A leucine on a short helix, flanked by two loop phenylalanines, sat in the middle of the site on this target, a metal-dependent phosphohydrolase from Burkholderia. The binder was a helical minibinder of 92 residues. All the structures and binding effects here were computed, and would need confirming at the bench.

Target sequence: MIPPQILTASGRYFEFLSPDPESIVIEDIATALSRICRFTGHTKQFYSVAQHSVLVSYLVPPQYALQGLLHDAAEAYLGDVSSPLKQLLPDYKAIEHRVERAILERFGLPFPLHPSIKAADLTALVTERRWMMPEPAESYRVTDALAWQWTDGIPIASEGFDSSLAFSPAVAQAAFMDRYRTLTKEG

Starting binder: MKYGLSKSELKAIEFSKKEPDAFQAIFAAILIASLGDVMNPEKLKEAENAITELAKELGVSEEETKKYLKRFKKIIKSYRKFDEKNRLPLMQ

The predicted pose of the binder on its target:
């Protein structure tokens, strides 16, 4: 009888199979993403999907910045599930695509996103690995080198970033909202 | 004295002042927001002034403040090189 749904921070219910556009508000996305860890929480300090989203919005050409900011917005409703686990869960992937489409359409964005988003996301990944992930233990140095070899040639955004630049949840939420407001206003 | 920051950035700074490492948090927020201004010397100067003024407010020494400003400039310079490459069309 009751469709599968969750209560969000604004007091709305989000239905996974048929999201009401009015249930999708940017404040819920910012709240949730600021509390969701990147890298399954194994970073040296707390590092949120919200901060990641802000970074990606700067790494794309400016005309695609809002797409960059919102590229992981579906995680606000679905959580962050690793790519290898998603390969075992085709129904989850189908729901993820449906939710992603609903969110992007709610904000007037194309589905699928512009291809530059993926390139920026990869730059963010290699940059974030440098700032946020620990060094491998000595016995895993070869394993680590092989595990990341596929990223050879992907540029980093800056050599000067480190984990001290990680935002708290509150700062990440504010930064996400500020970026959104800037990108959605003429000026 | 104007920081050139949005209302959301000012609110994030206010929250950050309640944290144990308040200056570091404020520095990080100003730095990330400055990525959009890497080609705007006036905005970058405003950000540096904001860092300096907040360091004074939070009791950070002039010596430490200079280290943070040097770090800010290094990060912005490195990011500008990436940003310039990515604004140009690239043929595959």
């Amino acid at each position: 009888m009751i469709p599968p749904q969750i209560l969000t921070a604004s007091g709305r219910y989000f239905e996974f199979l048929s999201p009401d556009p009015e249930s999708i508000v940017i404040e819920d996305i910012a709240t949730a993403l600021s509390r969701i860890c990147r890298f399954t929480g194994h970073t040296k300090q707390f590092y949120s999907v919200a901060q990641h989203s802000v970074l990606v919005s700067y790494l794309v050409p400016p005309q695609y910045a809002l797409q960059g900011l919102l590229h992981d917005a579906a995680e606000a409703y679905l959580g962050d599930v690793s790519s290898p686990l998603k390969q075992l869960l085709p129904d989850y992937k189908a729901i993820e695509h449906r939710v992603e489409r609903a969110i992007l359409e709610r904000f007037g964005l194309p589905f699928p996103l512009h291809p530059s988003i993926k390139a920026a996301d990869l730059t963010a990944l290699v940059t974030e690995r440098r700032w946020m992930m620990p060094e491998p233990a000595e016995s895993y140095r070869v394993t680590d080198a092989l595990a990341w070899q596929w990223t050879d040639g992907i540029p980093i955004a800056s050599e000067g970033f480190d984990s001290s630049l990680a935002f708290s949840p509150a700062v990440a939420q504010a930064a996400f909202m500020d970026r959104y407001r800037t990108l959605t206003k003429e000026g | 004295m104007k920081y050139g920051l949005s209302k959301s950035e000012l609110k994030a700074i206010e929250f950050s002042k309640k944290e144990p490492d308040a200056f570091q948090a404020i520095f990080a927020a100003i730095l990330i927001a400055s990525l959009g201004d890497v080609m705007n010397p006036e905005k970058l100067k405003e950000a540096e002034n904001a860092i300096t003024e907040l360091a004074k407010e939070l009791g950070v020494s002039e010596e430490e403040t200079k280290k943070y400003l040097k770090r800010f400039k290094k990060i912005i310079k490195s990011y500008r090189k990436f940003d310039e490459k990515n604004r140009l069309p690239l043929m595959q």

The binder's first helix lay against target Val171 and Asp178, its second covered target Leu165 and Phe167, and its fourth followed the target loop from Pro155 to Asp162. Each round began from the best design so far, and mutations were carried forward only when the variant ranked higher.

Round one changed binder Phe27 to Ile, Ala33 to Leu, Leu35 to Phe and Phe82 to Met, and predicted affinity went sharply down. Phe27 had rested on target Leu165, and Leu35 on target Tyr58, which Ala33 only grazed. Phe82 had sat among target Leu59, Thr123, Pro155 and Ala157. The variant could not be placed reliably, and no single mutation could be blamed.

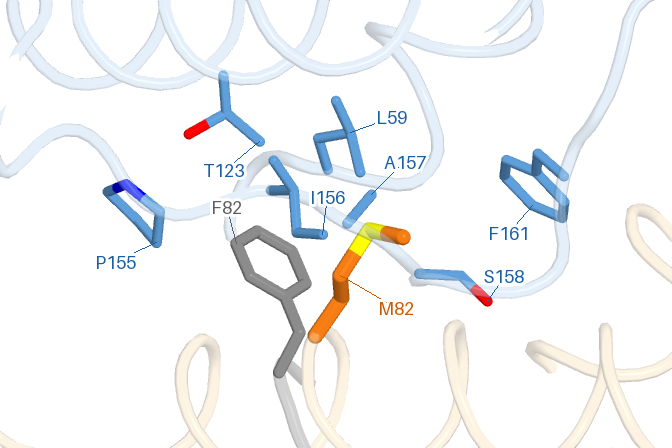
Binder Phe82 to Met, overlaid on the earlier pose, with the old side chain gray, the new one orange, and target residues including Leu59, Thr123 and Pro155 blue. Dashes in these pictures mark polar contacts in a single prediction; the text counts only contacts that most of the models share.

Next to the starting design, the Ala28 to Ile variant of round two was predicted to bind far worse. The alanine's methyl group had fitted against target Leu165 and Phe167, and with isoleucine no convincing complex formed. The second helix probably lay too close to the target there to admit a larger, branched side chain.

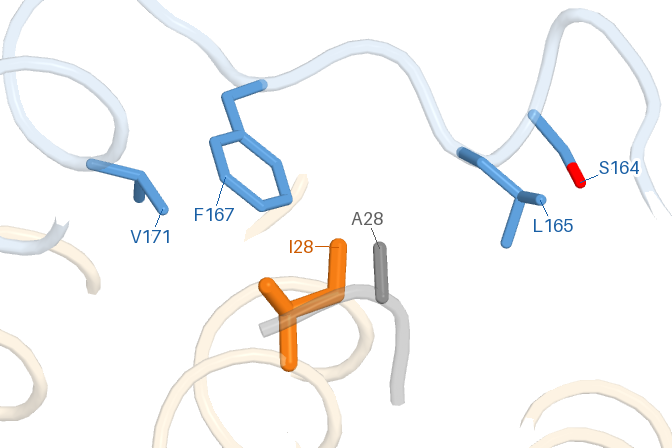
Binder Ala28 to Ile, beside target Leu165, Phe167 and Val171.

Round three concerned Ser6 to Phe, Ala12 to Leu, Ala28 to Val and Arg71 to Pro, and modelled binding worsened greatly. Ser6 had hydrogen-bonded to target Asp178, Ala12 had touched target Val171, and Arg71 had formed a salt bridge with target Asp162. No dependable pose remained. A proline within the fourth helix and crowding at position 28 were both plausible causes.

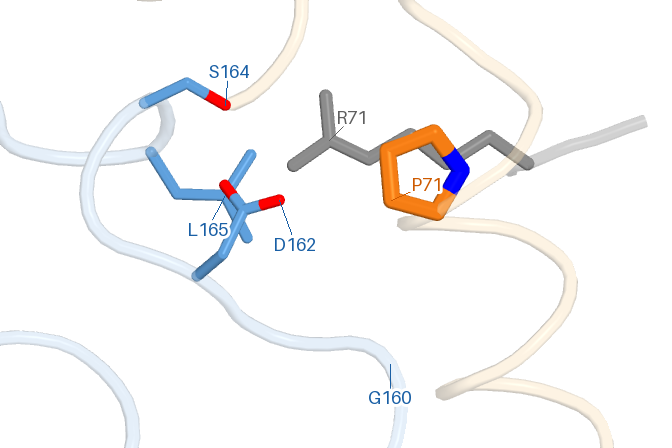
Binder Arg71 to Pro, overlaid on the earlier pose near target Asp162, Ser164 and Leu165.

Arg71 to Leu, in round four, amounted to a large downgrade in predicted binding. Besides its salt bridge, the arginine had hydrogen-bonded to target Ser164 and leaned on target Leu165. Leucine could offer only nonpolar contact, so the lack of a settled pose suggested that the polar interactions mattered.

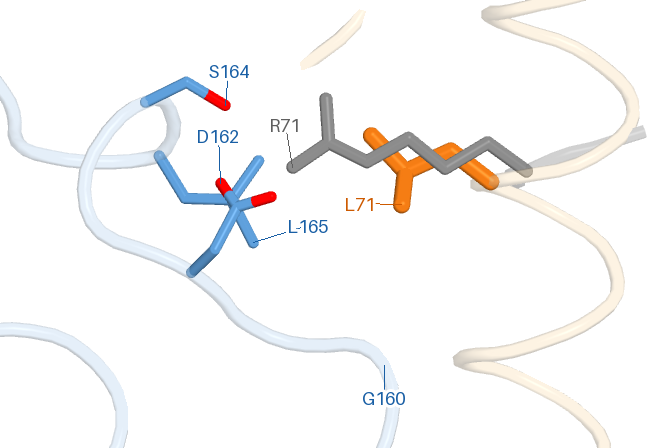
Binder Arg71 to Leu, set on the earlier pose by target Asp162, Ser164 and Leu165.

With Gln24 to Thr in round five, computed affinity fell steeply. The glutamine had lain against target Ser164, and the variant found no trustworthy position. Threonine, shorter and less comfortable in a helix, may have failed to reach, although that modest contact hardly explained so large a loss.

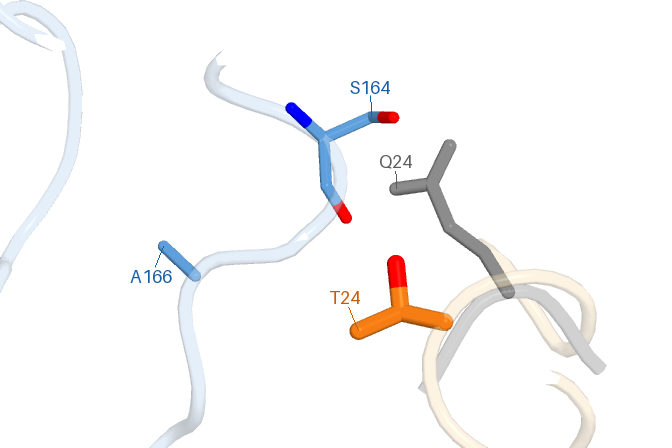
Binder Gln24 to Thr, overlaid on the earlier pose beside target Ser164 and Ala166.

Compared with the starting design, the Ala12 to Val variant of round six was predicted to bind far better. Where alanine had touched target Val171, valine lay against target Ala174 and Asp178. Binder Phe15 also reached target Ala174, while binder Glu19 gained a hydrogen bond to target Ser168 and contact with Val171. A little extra bulk seemed to have reseated the first helix and the loop after it. Val12 was carried forward.

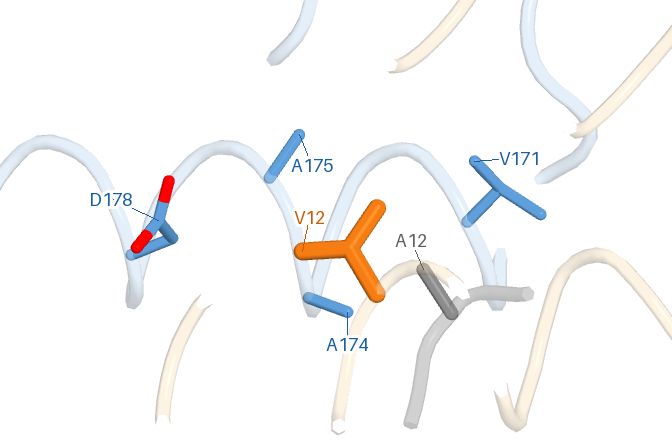
Binder Ala12 to Val, facing target Val171, Ala174 and Asp178.

In round seven the mutations were Ile32 to Trp, Leu35 to Ile, Ile75 to Gln and Tyr79 to Leu, and modelled binding held about level. Trp32 reached beyond target Phe167 to Gln51, Val54, Leu55, Trp131, Phe161 and Leu165. Ile35 kept the leucine's partners, and Gln75 exchanged a backbone hydrogen bond with target Ser158 for bonds to the backbone of target Gly160 and Phe161. Leu79, however, gave up the tyrosine's hold on target Tyr58, Leu59 and Ala157 for contact with Ser158 and Phe161. Gains and losses may have cancelled, and the set was not kept.

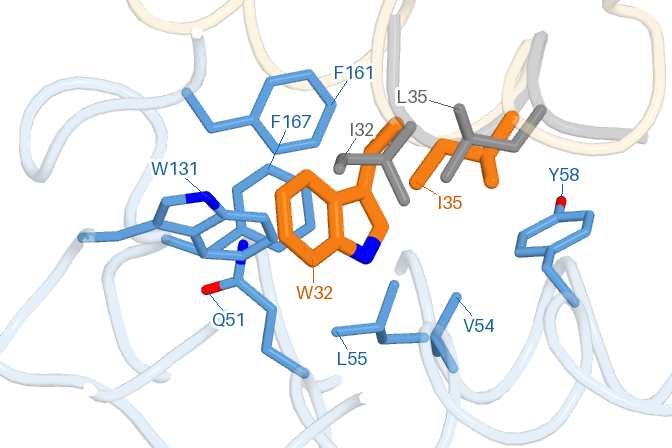
Binder Ile32 to Trp and Leu35 to Ile, among target Leu55, Tyr58, Trp131, Phe161 and Phe167.

Round eight's Glu19 to Asn, Gln24 to Asn, Arg71 to Val and Ser78 to Tyr added up to a severe downgrade in expected binding. The original residues had all made hydrogen bonds: Glu19 to target Ser168, Gln24 and Arg71 to target Ser164, and Ser78 to the backbone of target Glu159. No credible complex emerged, and losing the arginine might have been enough by itself.

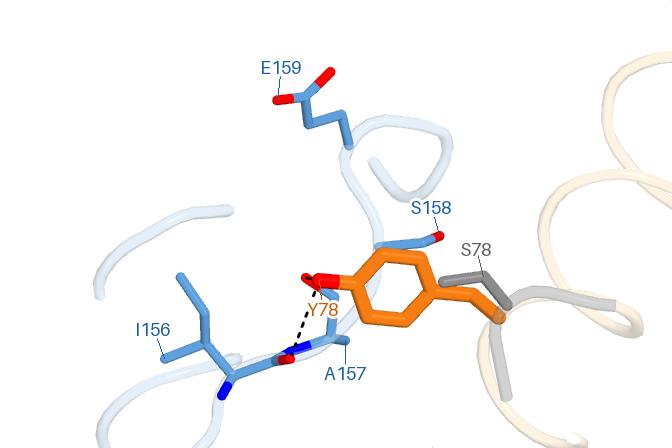
Binder Ser78 to Tyr, alongside target Ala157, Ser158 and Glu159.

Leu31 to Val, in round nine, left predicted affinity essentially flat. Valine touched target Leu165 just as leucine had, so the smaller side chain apparently sufficed. Elsewhere, binder Glu9 was no longer close to the like charge of target Asp178, but binder Lys11 approached target Arg181. The best design so far kept its leucine.

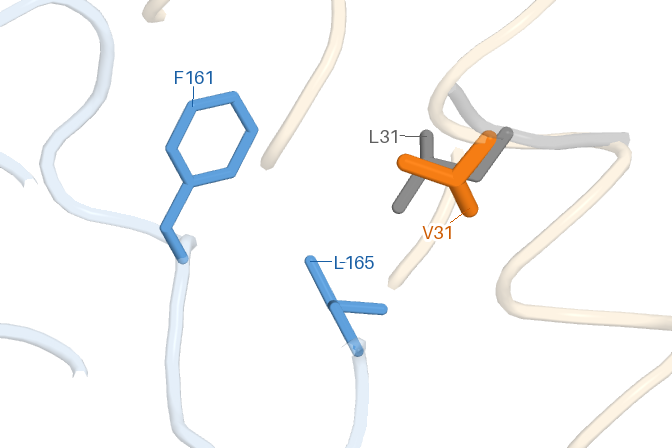
Binder Leu31 to Val, next to target Phe161 and Leu165.

Against the best design so far, round ten's variant with Ser8 to Trp, Leu31 to Trp, Arg71 to Phe and Ser78 to Lys was computed to bind much worse. It replaced a serine that had hydrogen-bonded to target Asp178, removed the salt bridge to target Asp162, and added bulk opposite target Leu165 and Ser158. Without a reliable pose, these effects could not be separated.

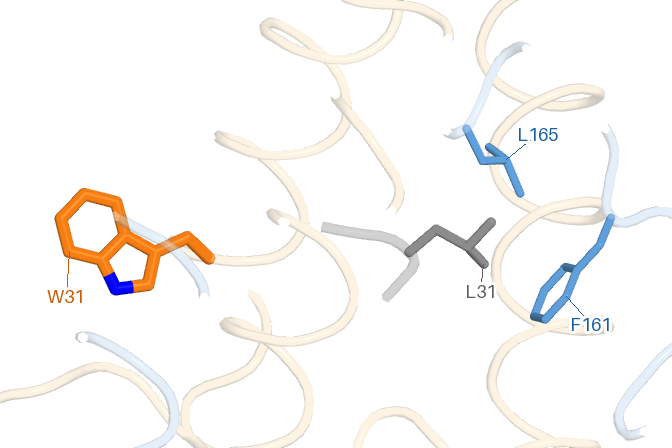
Binder Leu31 to Trp, set on the earlier pose by target Phe161 and Leu165.

Round eleven tested Glu9 to Phe, and predicted binding improved. The glutamate had put its negative charge near target Asp178. Phenylalanine instead lay against that aspartate, and its backbone hydrogen-bonded to it. Relief of repulsion and the new packing probably both helped. Binder Ser78 also gained a hydrogen bond to target Ser158, while binder Gln24 lost its packing against target Ser164. Phe9 joined Val12 in the best design so far.

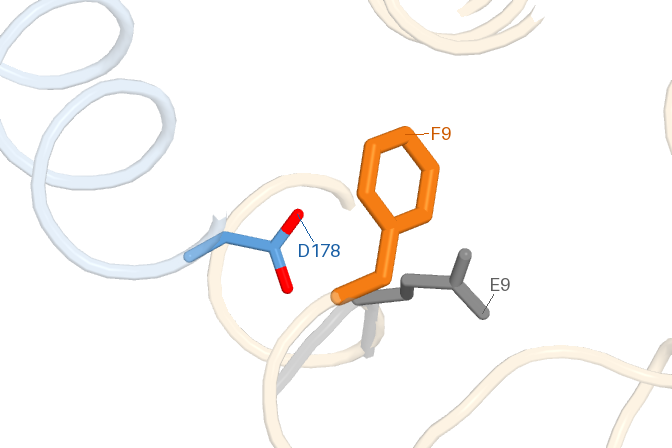
Binder Glu9 to Phe, opposite target Asp178.

Phe82 to Met, made alone in round twelve, proved a major downgrade to modelled binding. The ring had occupied the largely nonpolar pocket lined by target Leu59, Thr123, Pro155 and Ala157, and without it the binder had no well-defined placement. Methionine was hydrophobic too, but its flexible chain presumably could not stand in for a broad, rigid ring.

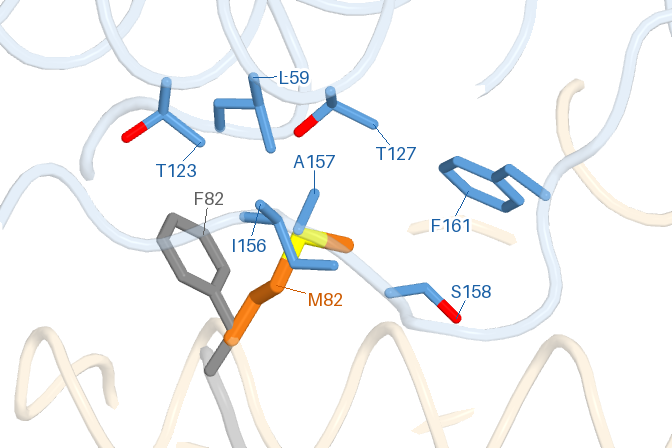
Binder Phe82 to Met, overlaid on the earlier pose among target Leu59, Thr123 and Ala157.

Round thirteen changed Phe82 to Ile, and computed affinity dropped a long way. Again no reliable complex replaced the old pocket contacts. With both a flexible and a branched substitute faring badly, the pocket appeared to need the size and flat shape of the ring.

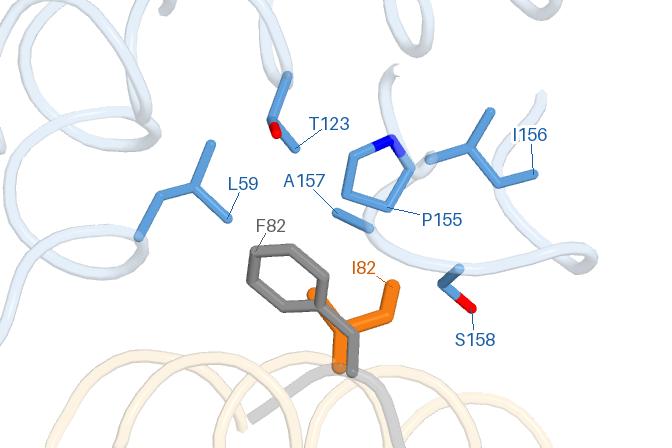
Binder Phe82 to Ile, set on the earlier pose among target Leu59, Thr123, Pro155 and Ala157.

Beside the best design so far, the Arg71 to Ser variant of round fourteen was expected to bind far worse. Serine was uncharged and probably too short to bridge target Asp162 and Ser164, and the pose became uncertain. Taken with the leucine result, this pointed to a need for both reach and positive charge.

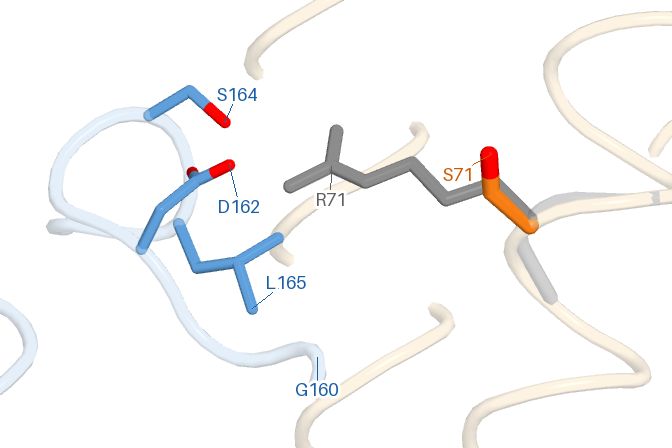
Binder Arg71 to Ser, overlaid on the earlier pose near target Asp162 and Ser164.

Round fifteen brought Leu31 to Val, Tyr79 to Phe, Asp83 to Tyr and Arg87 to Ile, and modelled binding improved. Val31 stayed on target Leu165. Phe79 still met target Leu59 and Ala157, though it lost the tyrosine's hydrogen bond to the backbone of target Tyr58. Tyr83 just brushed target Pro62, where the aspartate had made no lasting contact. Arg87 had touched that proline, whereas Ile87 settled on target Leu59 and Pro61, and binder Met91 reached Pro61 as well. Better cover of this nonpolar patch was a reasonable explanation, but no one mutation could take the credit. All four were carried forward.

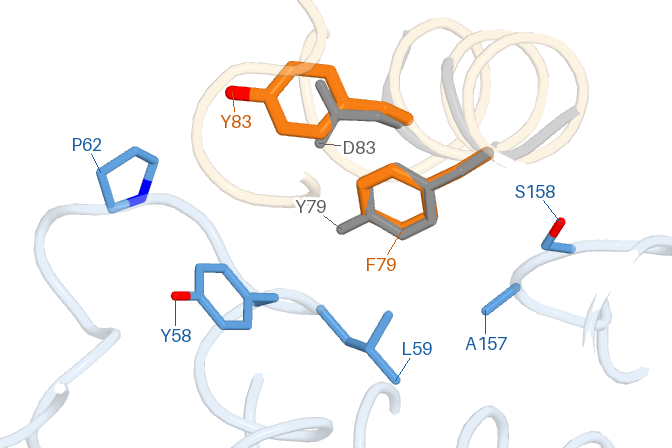
Binder Tyr79 to Phe and Asp83 to Tyr, near target Tyr58, Leu59, Pro62 and Ala157.

Together, Val12 to Phe, Glu19 to Asp, Val31 to Met and Ile32 to Val made round sixteen a heavy downgrade in predicted binding. Met31 and Val32 kept their target partners, Leu165 and Phe167. Phe12 stayed on target Ala174 but left Asp178 for Ala170 and Val171, and the shorter Asp19 lost hold of target Ser168 and Val171. Binder Phe9 lost its backbone hydrogen bond and Phe15 its contact with target Ala174, despite new contacts from binder Ser6 and Phe9. The trouble therefore seemed to lie around the first helix and its loop.

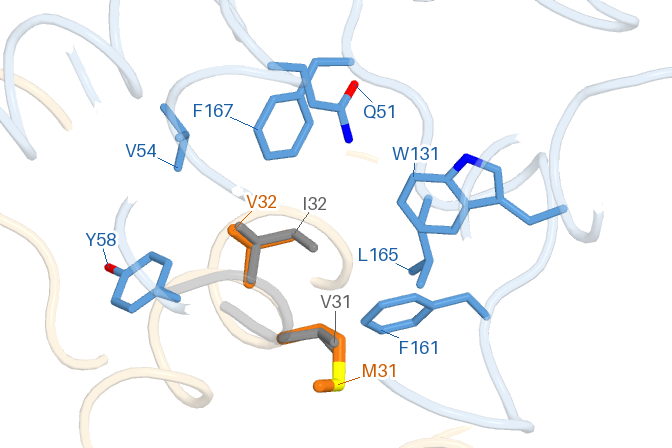
Binder Ile32 to Val and Val31 to Met, by target Phe161, Leu165 and Phe167.

After Ser16 to Trp in round seventeen, expected affinity was sharply down. The serine had only skimmed target Val171, and tryptophan found no steady partner. The binder shifted, and although Phe9 picked up target Ala175, target Asp178 lost its hydrogen bonds from binder Ser8 and Phe9 and its contact with Val12. The bulky ring had probably displaced the first helix.

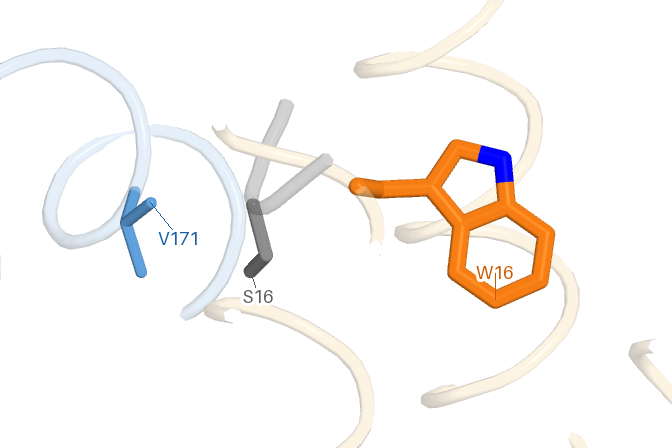
Binder Ser16 to Trp, beside target Val171.

The best design overall was the one from round fifteen, predicted to bind far better than the start. It carried Glu9 to Phe, Ala12 to Val, Leu31 to Val, Tyr79 to Phe, Asp83 to Tyr and Arg87 to Ile.

Final binder: MKYGLSKSFLKVIEFSKKEPDAFQAIFAAIVIASLGDVMNPEKLKEAENAITELAKELGVSEEETKKYLKRFKKIIKSFRKFYEKNILPLMQ

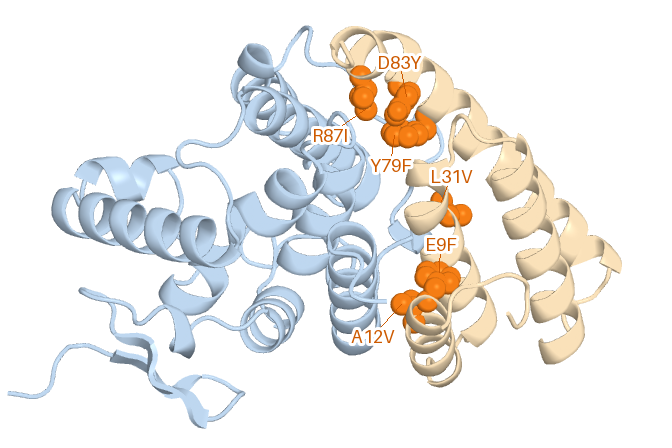
The whole final complex, with the target pale blue, the binder pale orange, and side chains that differ from the start as orange spheres.

On the binder's fourth helix, the predictions favored phenylalanine at 82, in the pocket by target Leu59 and Pro155, and arginine at 71, bridging target Asp162 and Ser164. Nonpolar residues at binder 79, 87 and 91 suited the patch around target Leu59 and Pro61, though that evidence came from combined mutations. On the second helix they favored glutamine at 24 and a small alanine at 28, within a hydrophobic face covering target Leu165 and Phe167, where either leucine or valine served at 31. Along the first helix and its loop they favored phenylalanine at 9 and valine at 12, with Glu19 reaching target Ser168. They weighed against a negative charge beside target Asp178, bulk at binder 16 or 28, threonine at 24, and every replacement tried for binder Arg71 or Phe82.